Nanobody mutations against an Imm8 family immunity protein

An arginine on a target helix sat between an aspartate and two hydrophobic side chains of the starting nanobody. The target was an Imm8 family immunity protein from Saccharibacillus, possibly one domain of it. Every structure and binding outcome here was computed, and none was measured.

Target: MLKPELQSFTVAQESCGEEADDFLIQIELDIGAESMQGSETFVIDVISPTRLEKTLELNETEFGRGMLITRNYDVSRVRSSIQKRLQTCSGETWAEIASNLSKYFRWEYD

Starting nanobody (VHH): QVQLQESGGGLVQAGGSLRLSCAASGSISNINSMGWYRQAPGKQREFVAISDQGLEMYAGSVKGRFTISRDNAKNTVYLQMNSLEPEDTAVYYCNVRDDDGGYWGQGTQVTVSA

Predicted complex (target, then binder):
């Protein structure tokens, strides 16, 4: 059973409002398999409840795939939550791992 | 109590370099992460770089220009800032997280003139 491994974490874009609790942060993650070379890039939006509410005012409803909702702009806590989720995305092949990751993250080439 | 001492800020011309330091002291348990955020006038505090359990994480806007490093024996984190741009002007805040919680420094001003 191969496990996904986080190899790179970059805050690619930030959209911050006037209030500290109003943010949307796009994170790029390079994820590979344990003991294997190479990685692929996934993306997740880290969004505050305040920013999500503003989005819902415009769109009424949103699907939650590719979102991590958090009260505070705290990159260490975000990394920890992502690492915990990765632990549930193991598989026998990379294709299986990537399929599991895609339930929570957006694959860059998808 | 945990105390953070930041240093190394100042005024520099565009293209220049600065090195920030932040030393943690006091009742510190096992340090998990050390790093930096910054806040420019009229903007929210934004992420710069953190060294967290063997992974160095960067904002895309600074990746390749800034380098984070740690001296675990001294509980000190450094931020080497190269190729500075006026847009890097901000108060830079040290952030440290240990087993008991997260802590912030008082901030050090970095000003990059054109």
């Amino acid at each position: 059973m191969l496990k996904p491994e986080l190899q790179s974490f970059t805050v690619a874009q930030e959209s911050c409002g006037e209030e500290a609790d109003d943010f949307l942060i796009q994170i790029e993650l390079d994820i590979g398999a344990e003991s294997m070379q190479g990685s692929e890039t996934f993306v997740i939006d880290v969004i505050s409840p305040t920013r999500l509410e503003k989005t819902l005012e415009l769109n009424e409803t949103e699907f939650g795939r590719g979102m991590l909702i958090t009260r505070n702009y705290d990159v260490s806590r975000v990394r920890s939550s992502i690492q915990k989720r990765l632990q549930t995305c193991s598989g026998e092949t990379w294709a299986e791992i990537a399929s599991n990751l895609s339930k929570y993250f957006r694959w860059e080439y998808d | 109590q945990v105390q953070l001492q930041e240093s190394g800020g100042g005024l520099v011309q565009a293209g220049g370099s600065l090195r920030l330091s932040c030393a943690a002291s006091g009742s510190i348990s096992n340090i998990n992460s050390m790093g930096w955020y910054r806040q420019a006038p009229g903007k929210q505090r934004e992420f710069v770089a953190i060294s967290d359990q063997g992974l160095e994480m960067y904002a895309g806007s600074v990746k390749g220009r800034f380098t984070i490093s740690r001296d675990n024996a001294k509980n000190t984190v450094y931020l080497q800032m190269n190729s500075l741009e006026p847009e890097d002007t901000a108060v830079y805040y040290c952030n440290v997280r240990d087993d008991d919680g997260g802590y912030w420094g008082q901030g050090t001003q970095v000003t990059v003139s054109a």

Numbering runs sequentially along each chain, without an antibody scheme. That arginine, target R79, formed a salt bridge with binder D52 and lay against binder L55 and M57, all in CDR2. Binder Y58 and G60 made backbone hydrogen bonds with target strand residue V11. The starting sequence served as the first working design.

Step 1. I50V/L55I scored below the working design. In CDR2, I50 had grazed target V75 and S76, while L55 had rested on L6 and R79. A shorter side chain at 50 or earlier branching at 55 may have loosened the fit, but the modelled pose was too uncertain to tell.

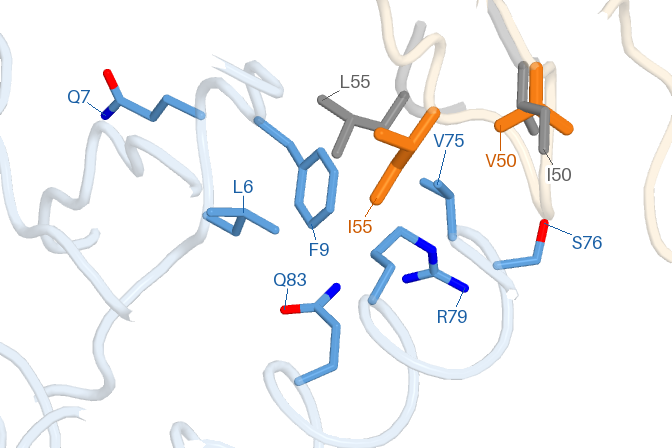
I50V/L55I near target L6, V75, S76 and R79, with old side chains gray, new ones orange and target residues blue. In every panel, a dashed line is a polar contact in that particular model; a bond that most other predictions lack is treated as absent in the text.

Step 2. S33F/I50D was a far poorer predicted binder, with no reliable pose. S33, in CDR1, had hydrogen-bonded to target S76. Phenylalanine replaced its hydroxyl with a bulky ring, and aspartate put a charge near the nonpolar target V75; either could have been costly.

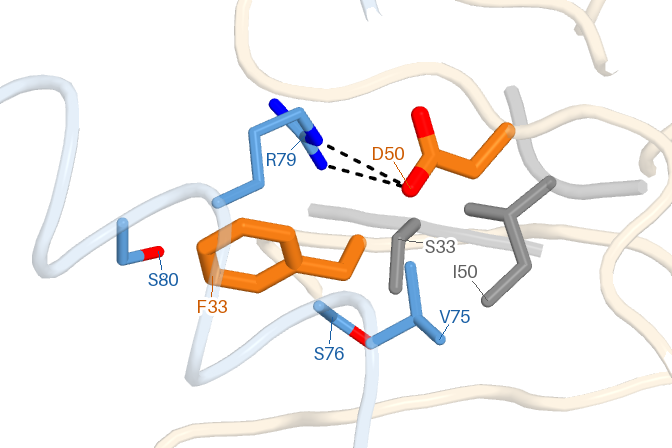
S33F/I50D with target V75, S76 and R79.

Step 3. L55I/R97K fell below the working design and could not be placed confidently. R97, in CDR3, had formed a salt bridge with target D74. Lysine kept the charge but offered fewer hydrogen-bonding options, though the reshaped side chain at 55 might equally have been responsible.

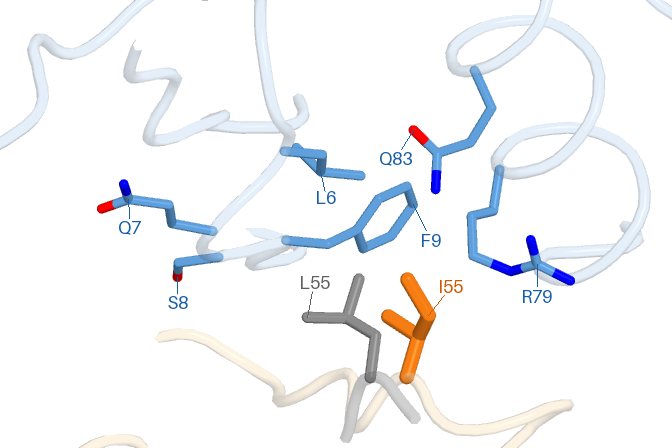
L55I with target L6, F9 and R79.

Step 4. Q53Y made a poorer predicted binder. This CDR2 glutamine had only brushed target R79. Tyrosine can stack on arginine, but no dependable pose emerged, and so light an original contact did not explain the loss.

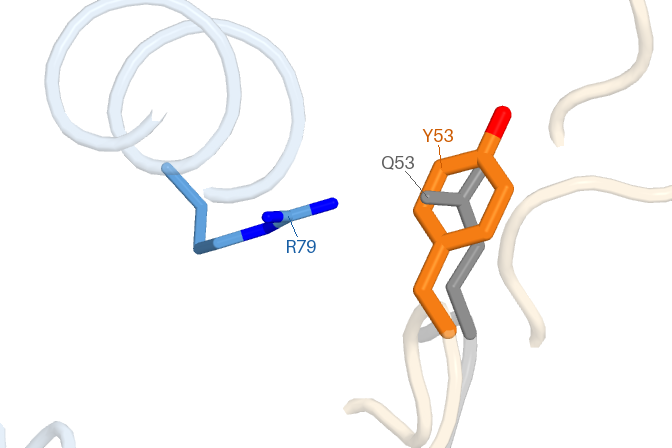
Q53Y beside target R79.

Step 5. D52T scored far below the working design, leaving the pose uncertain. D52 had met target R79 through packing, a backbone hydrogen bond and a salt bridge. Threonine is neutral and branches close to the backbone, so losing the charge pair was a likely cause.

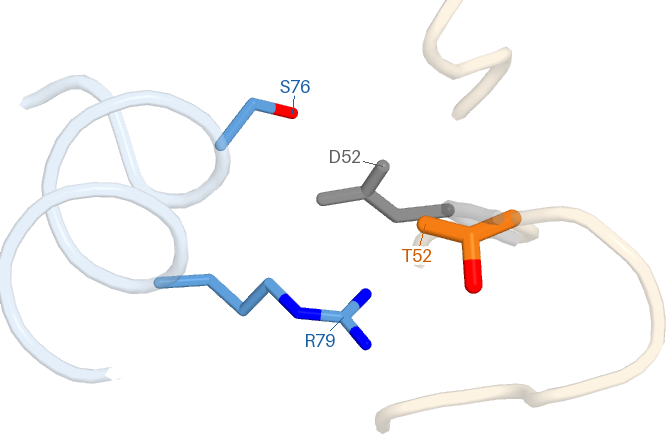
D52T laid onto the earlier design's pose, with target S76 and R79.

Step 6. With S33F/R97E, the nanobody was a much poorer predicted binder and had no settled placement. The serine that bonded to target S76 again became a large ring. Reversing the charge at 97 might have eased repulsion from target R77, but it also set an acid against D74.

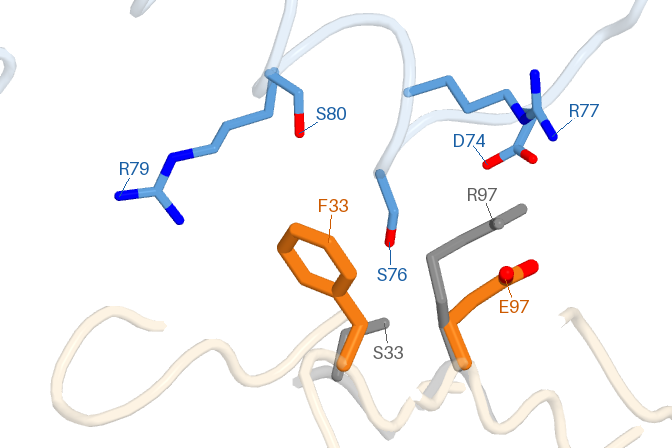
S33F/R97E laid onto the earlier design's pose, with target D74, S76 and R77.

Step 7. N32Y/Q53E scored above the working design and replaced it. Position 32, in CDR1, made no consistent target contact before or after, and E53 skimmed target R79 as the glutamine had. Framework Q44 lost its contacts with target E19. An acid near R79 may have helped electrostatically, but the contacts did not account for the gain.

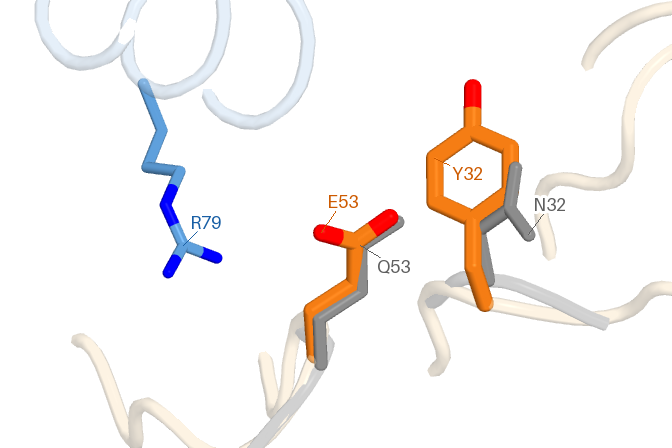
N32Y/Q53E with target R79.

Step 8. I50M/L55E ranked far below the working design, without a trustworthy pose. Methionine lengthened the side chain near target V75. Glutamate at 55 could in principle pair with target R79, but it also brought charge to the hydrophobic L6, a possible penalty.

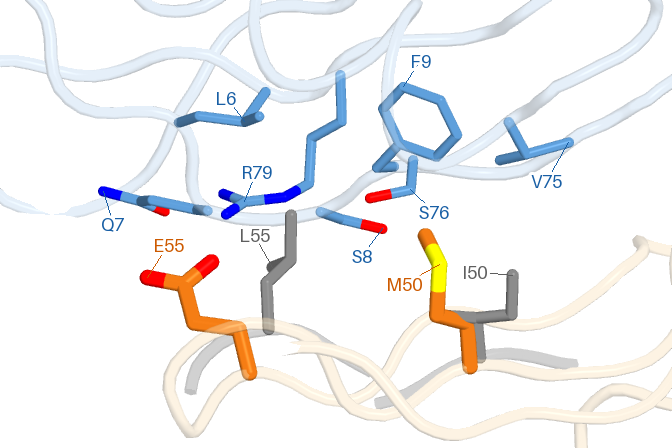
I50M/L55E with target L6, V75 and R79.

Step 9. G54H gave a poorer predicted binder. The CDR2 glycine had made no lasting contact with the target, and the mutant's placement was unclear. No lost contact explained the drop.

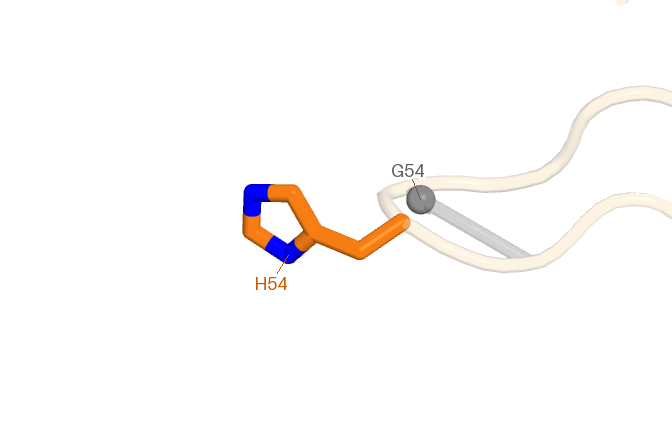
G54H, with no target residue close enough to be drawn.

Step 10. S33A/L55M was a far better predicted binder and became the working design. A33 gave up the hydrogen bond to target S76, while M55 kept L6 and R79 and also reached S8 and F9. Binder Y32 now lay against target S76 and hydrogen-bonded to D74 and R77. Binder Y37, Q44 and Y58 each lost a hydrogen bond to the target backbone. Flexible methionine plausibly fitted the strand surface better, and alanine may have let CDR1 settle closer, but their contributions were not separated.

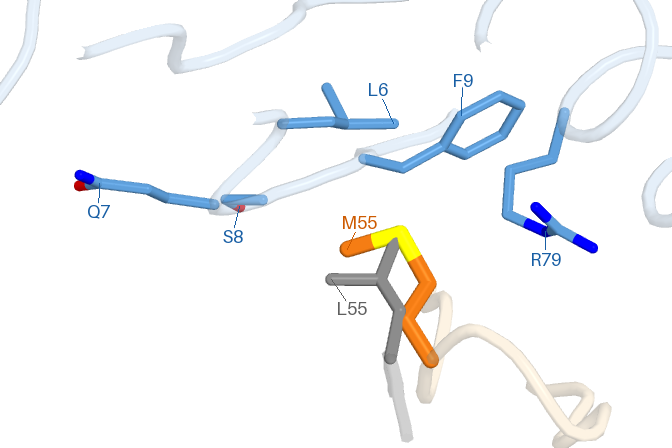
L55M with target L6, S8, F9 and R79.

Step 11. Y58F/D99T scored well below the working design, by a large margin. F58 kept the backbone bond to target V11 and added one to F9, and binder E53 gained a salt bridge with R79. However, T99 in CDR3 lost the aspartate's faint contact with target R77, and binder Y32 let go of R77 too. Removing an acid near that arginine may have outweighed the gains, although the missing hydroxyl at 58 could also have mattered.

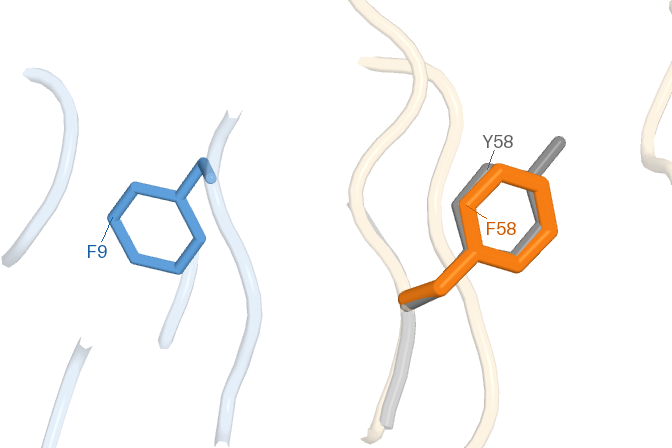
Y58F beside target F9.

Step 12. Y32R/Y58F produced a far poorer predicted binder. F58 still bonded to the backbone of target V11. R32, however, lost the tyrosine's contacts with target D74, S76 and R77 and sat near the positive R79, suggesting repulsion. Binder I50 also slipped off target V75, and D52 lost a hydrogen bond to S76.

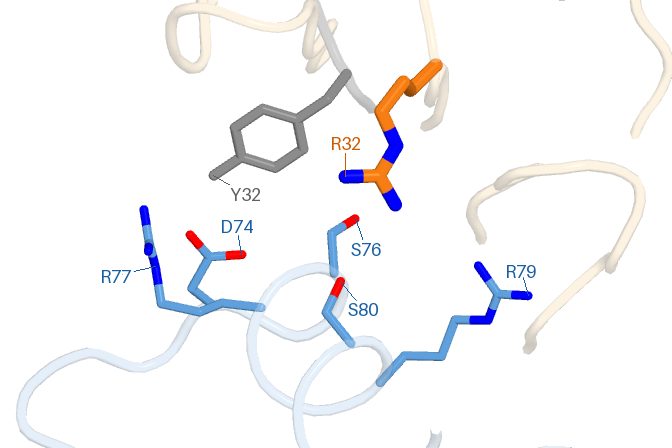
Y32R with target D74, S76, R77 and R79.

Step 13. G54H scored above the working design and was carried forward. Glycine had by now come just within reach of target R79, and the histidine ring lay against that arginine, although binder R97 stopped packing against D74. The same mutation had lost ground in step 9, so S33A/L55M had probably repositioned the loop enough for the ring to be useful.

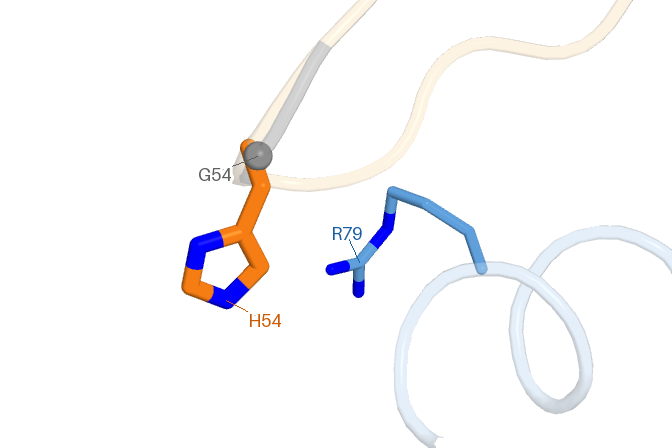
G54H beside target R79.

Step 14. H54G/M55I dropped far below the working design. G54 no longer touched target R79, and I55 kept only R79, losing L6, S8 and F9. Packing by binder Y37, I50 and D52 also thinned. Together, the shorter residues seemed to leave both helix and strand less covered.

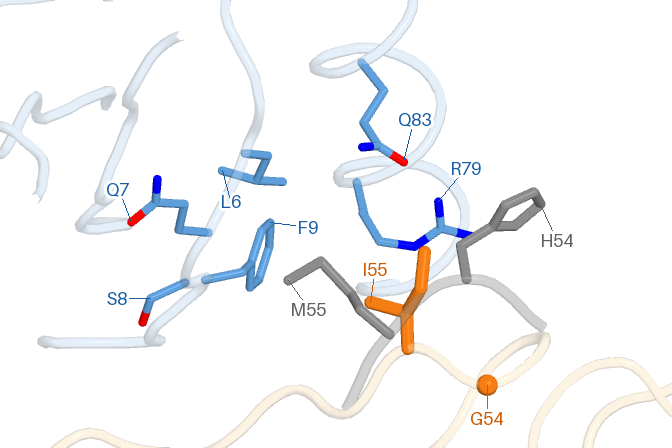
H54G/M55I with target L6, S8, F9 and R79.

Step 15. Y32F was a poorer predicted binder. Removing just the hydroxyl cost the hydrogen bonds to target D74 and R77, and the ring no longer stayed against the target. Binder D99 also lost a salt bridge with R77, and D52 its packing on S76. The hydroxyl apparently held the ring against the helix.

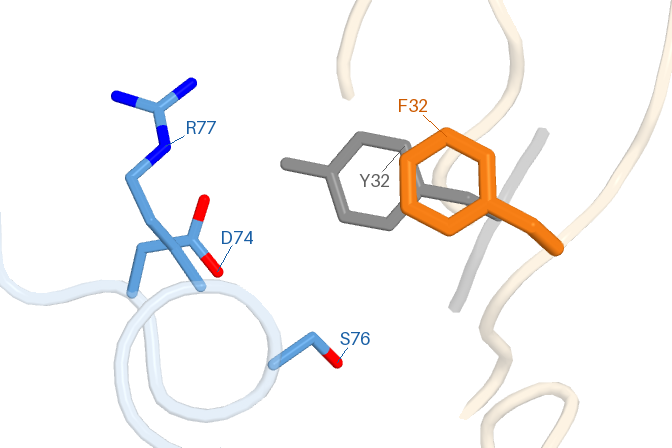
Y32F with target D74, S76 and R77.

Step 16. D52E/M55L scored far below the working design. E52 kept the salt bridge to target R79 and the hydrogen bond to S76, but L55 lost S8 and F9. Binder Y32 lost its hydrogen bonds to target D74 and R77, and binder R97 came close to the like-charged R77. Despite new bonds involving backbone atoms, the longer acid or the shorter reach at 55 appeared to disturb the fit.

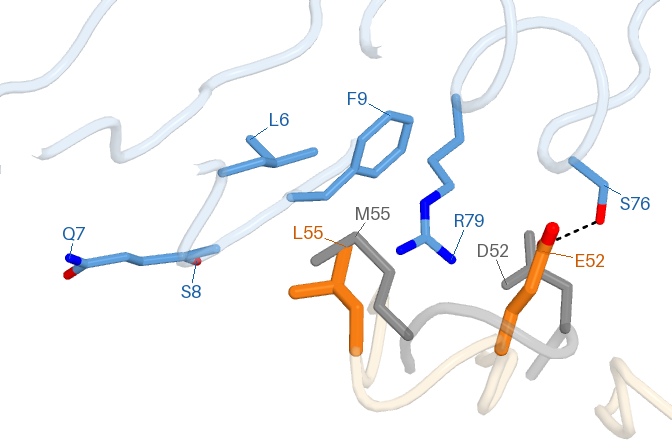
D52E/M55L with target S8, F9, S76 and R79.

Step 17. A33R/A59R yielded a much poorer predicted binder, with no credible pose. A33 had lightly touched target S76, and A59, in CDR2, had grazed T10 and V11. Long arginines may have crowded these spots, and the one at 33 added positive charge near target R77.

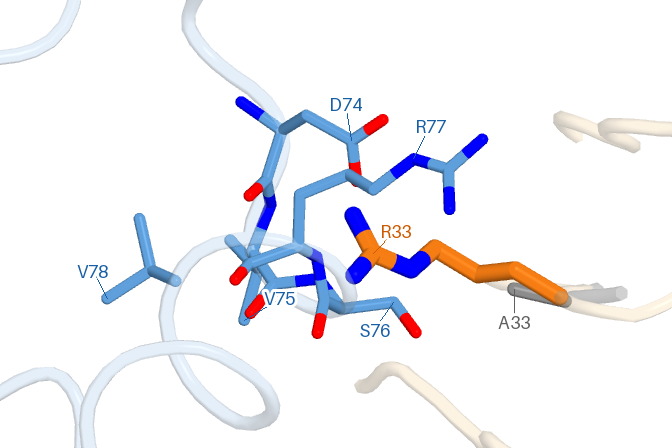
A33R laid onto the earlier design's pose, with target D74, S76 and R77.

Step 18. H54G/Y58H came out far below the working design. H58 preserved the backbone bond to target V11, but G54 gave up the contact with R79. Binder Y32, Y37 and I50 lost contacts with target D74, Y73 and V75, respectively. Uncovering R79 plausibly contributed, though a cost from replacing Y58 could not be excluded.

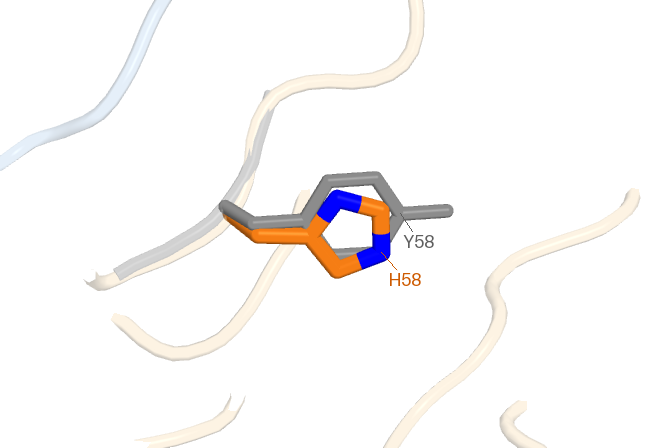
Y58H, with no target residue close enough to be drawn.

The best design overall came from step 13 and carried N32Y/S33A/Q53E/G54H/L55M. It was a far better predicted binder than the start, with a confidently modelled interface.

Final nanobody: QVQLQESGGGLVQAGGSLRLSCAASGSISNIYAMGWYRQAPGKQREFVAISDEHMEMYAGSVKGRFTISRDNAKNTVYLQMNSLEPEDTAVYYCNVRDDDGGYWGQGTQVTVSA

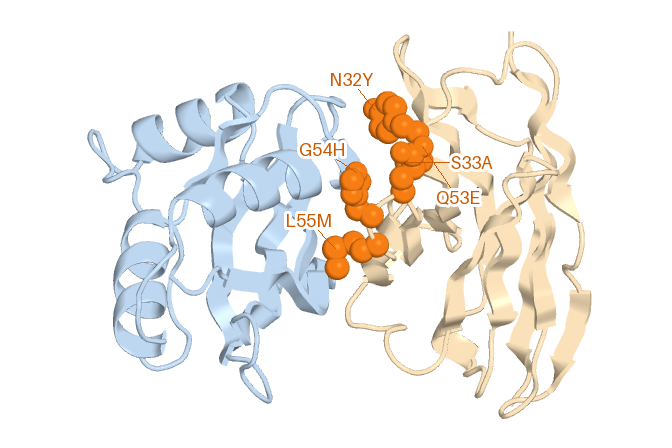
The whole final complex, with the target pale blue, the binder pale orange and side chains that differ from the start as orange spheres.

The predictions favored surrounding target R79 with a short acid at binder 52 and methionines at 55 and 57, which also covered target F9. Histidine at 54 helped only once A33 and M55 were present. Around target D74, S76 and R77, they favored tyrosine with its hydroxyl at binder 32 and a small residue at 33, while binder R97 and D99 paired with target D74 and R77, respectively. Binder F47 and I50 supplied hydrophobic contact with target V75, and the backbones of Y58 and G60 bonded to V11.

The clearest changes to avoid, each scoring lower alone, were threonine at 52, tyrosine at 53 and phenylalanine at 32. Evidence from paired mutations was less direct, but it argued against arginine at 32 or 59, bulk at 33, branched or acidic residues at 55, a longer acid at 52, and replacing I50, Y58, R97 or D99.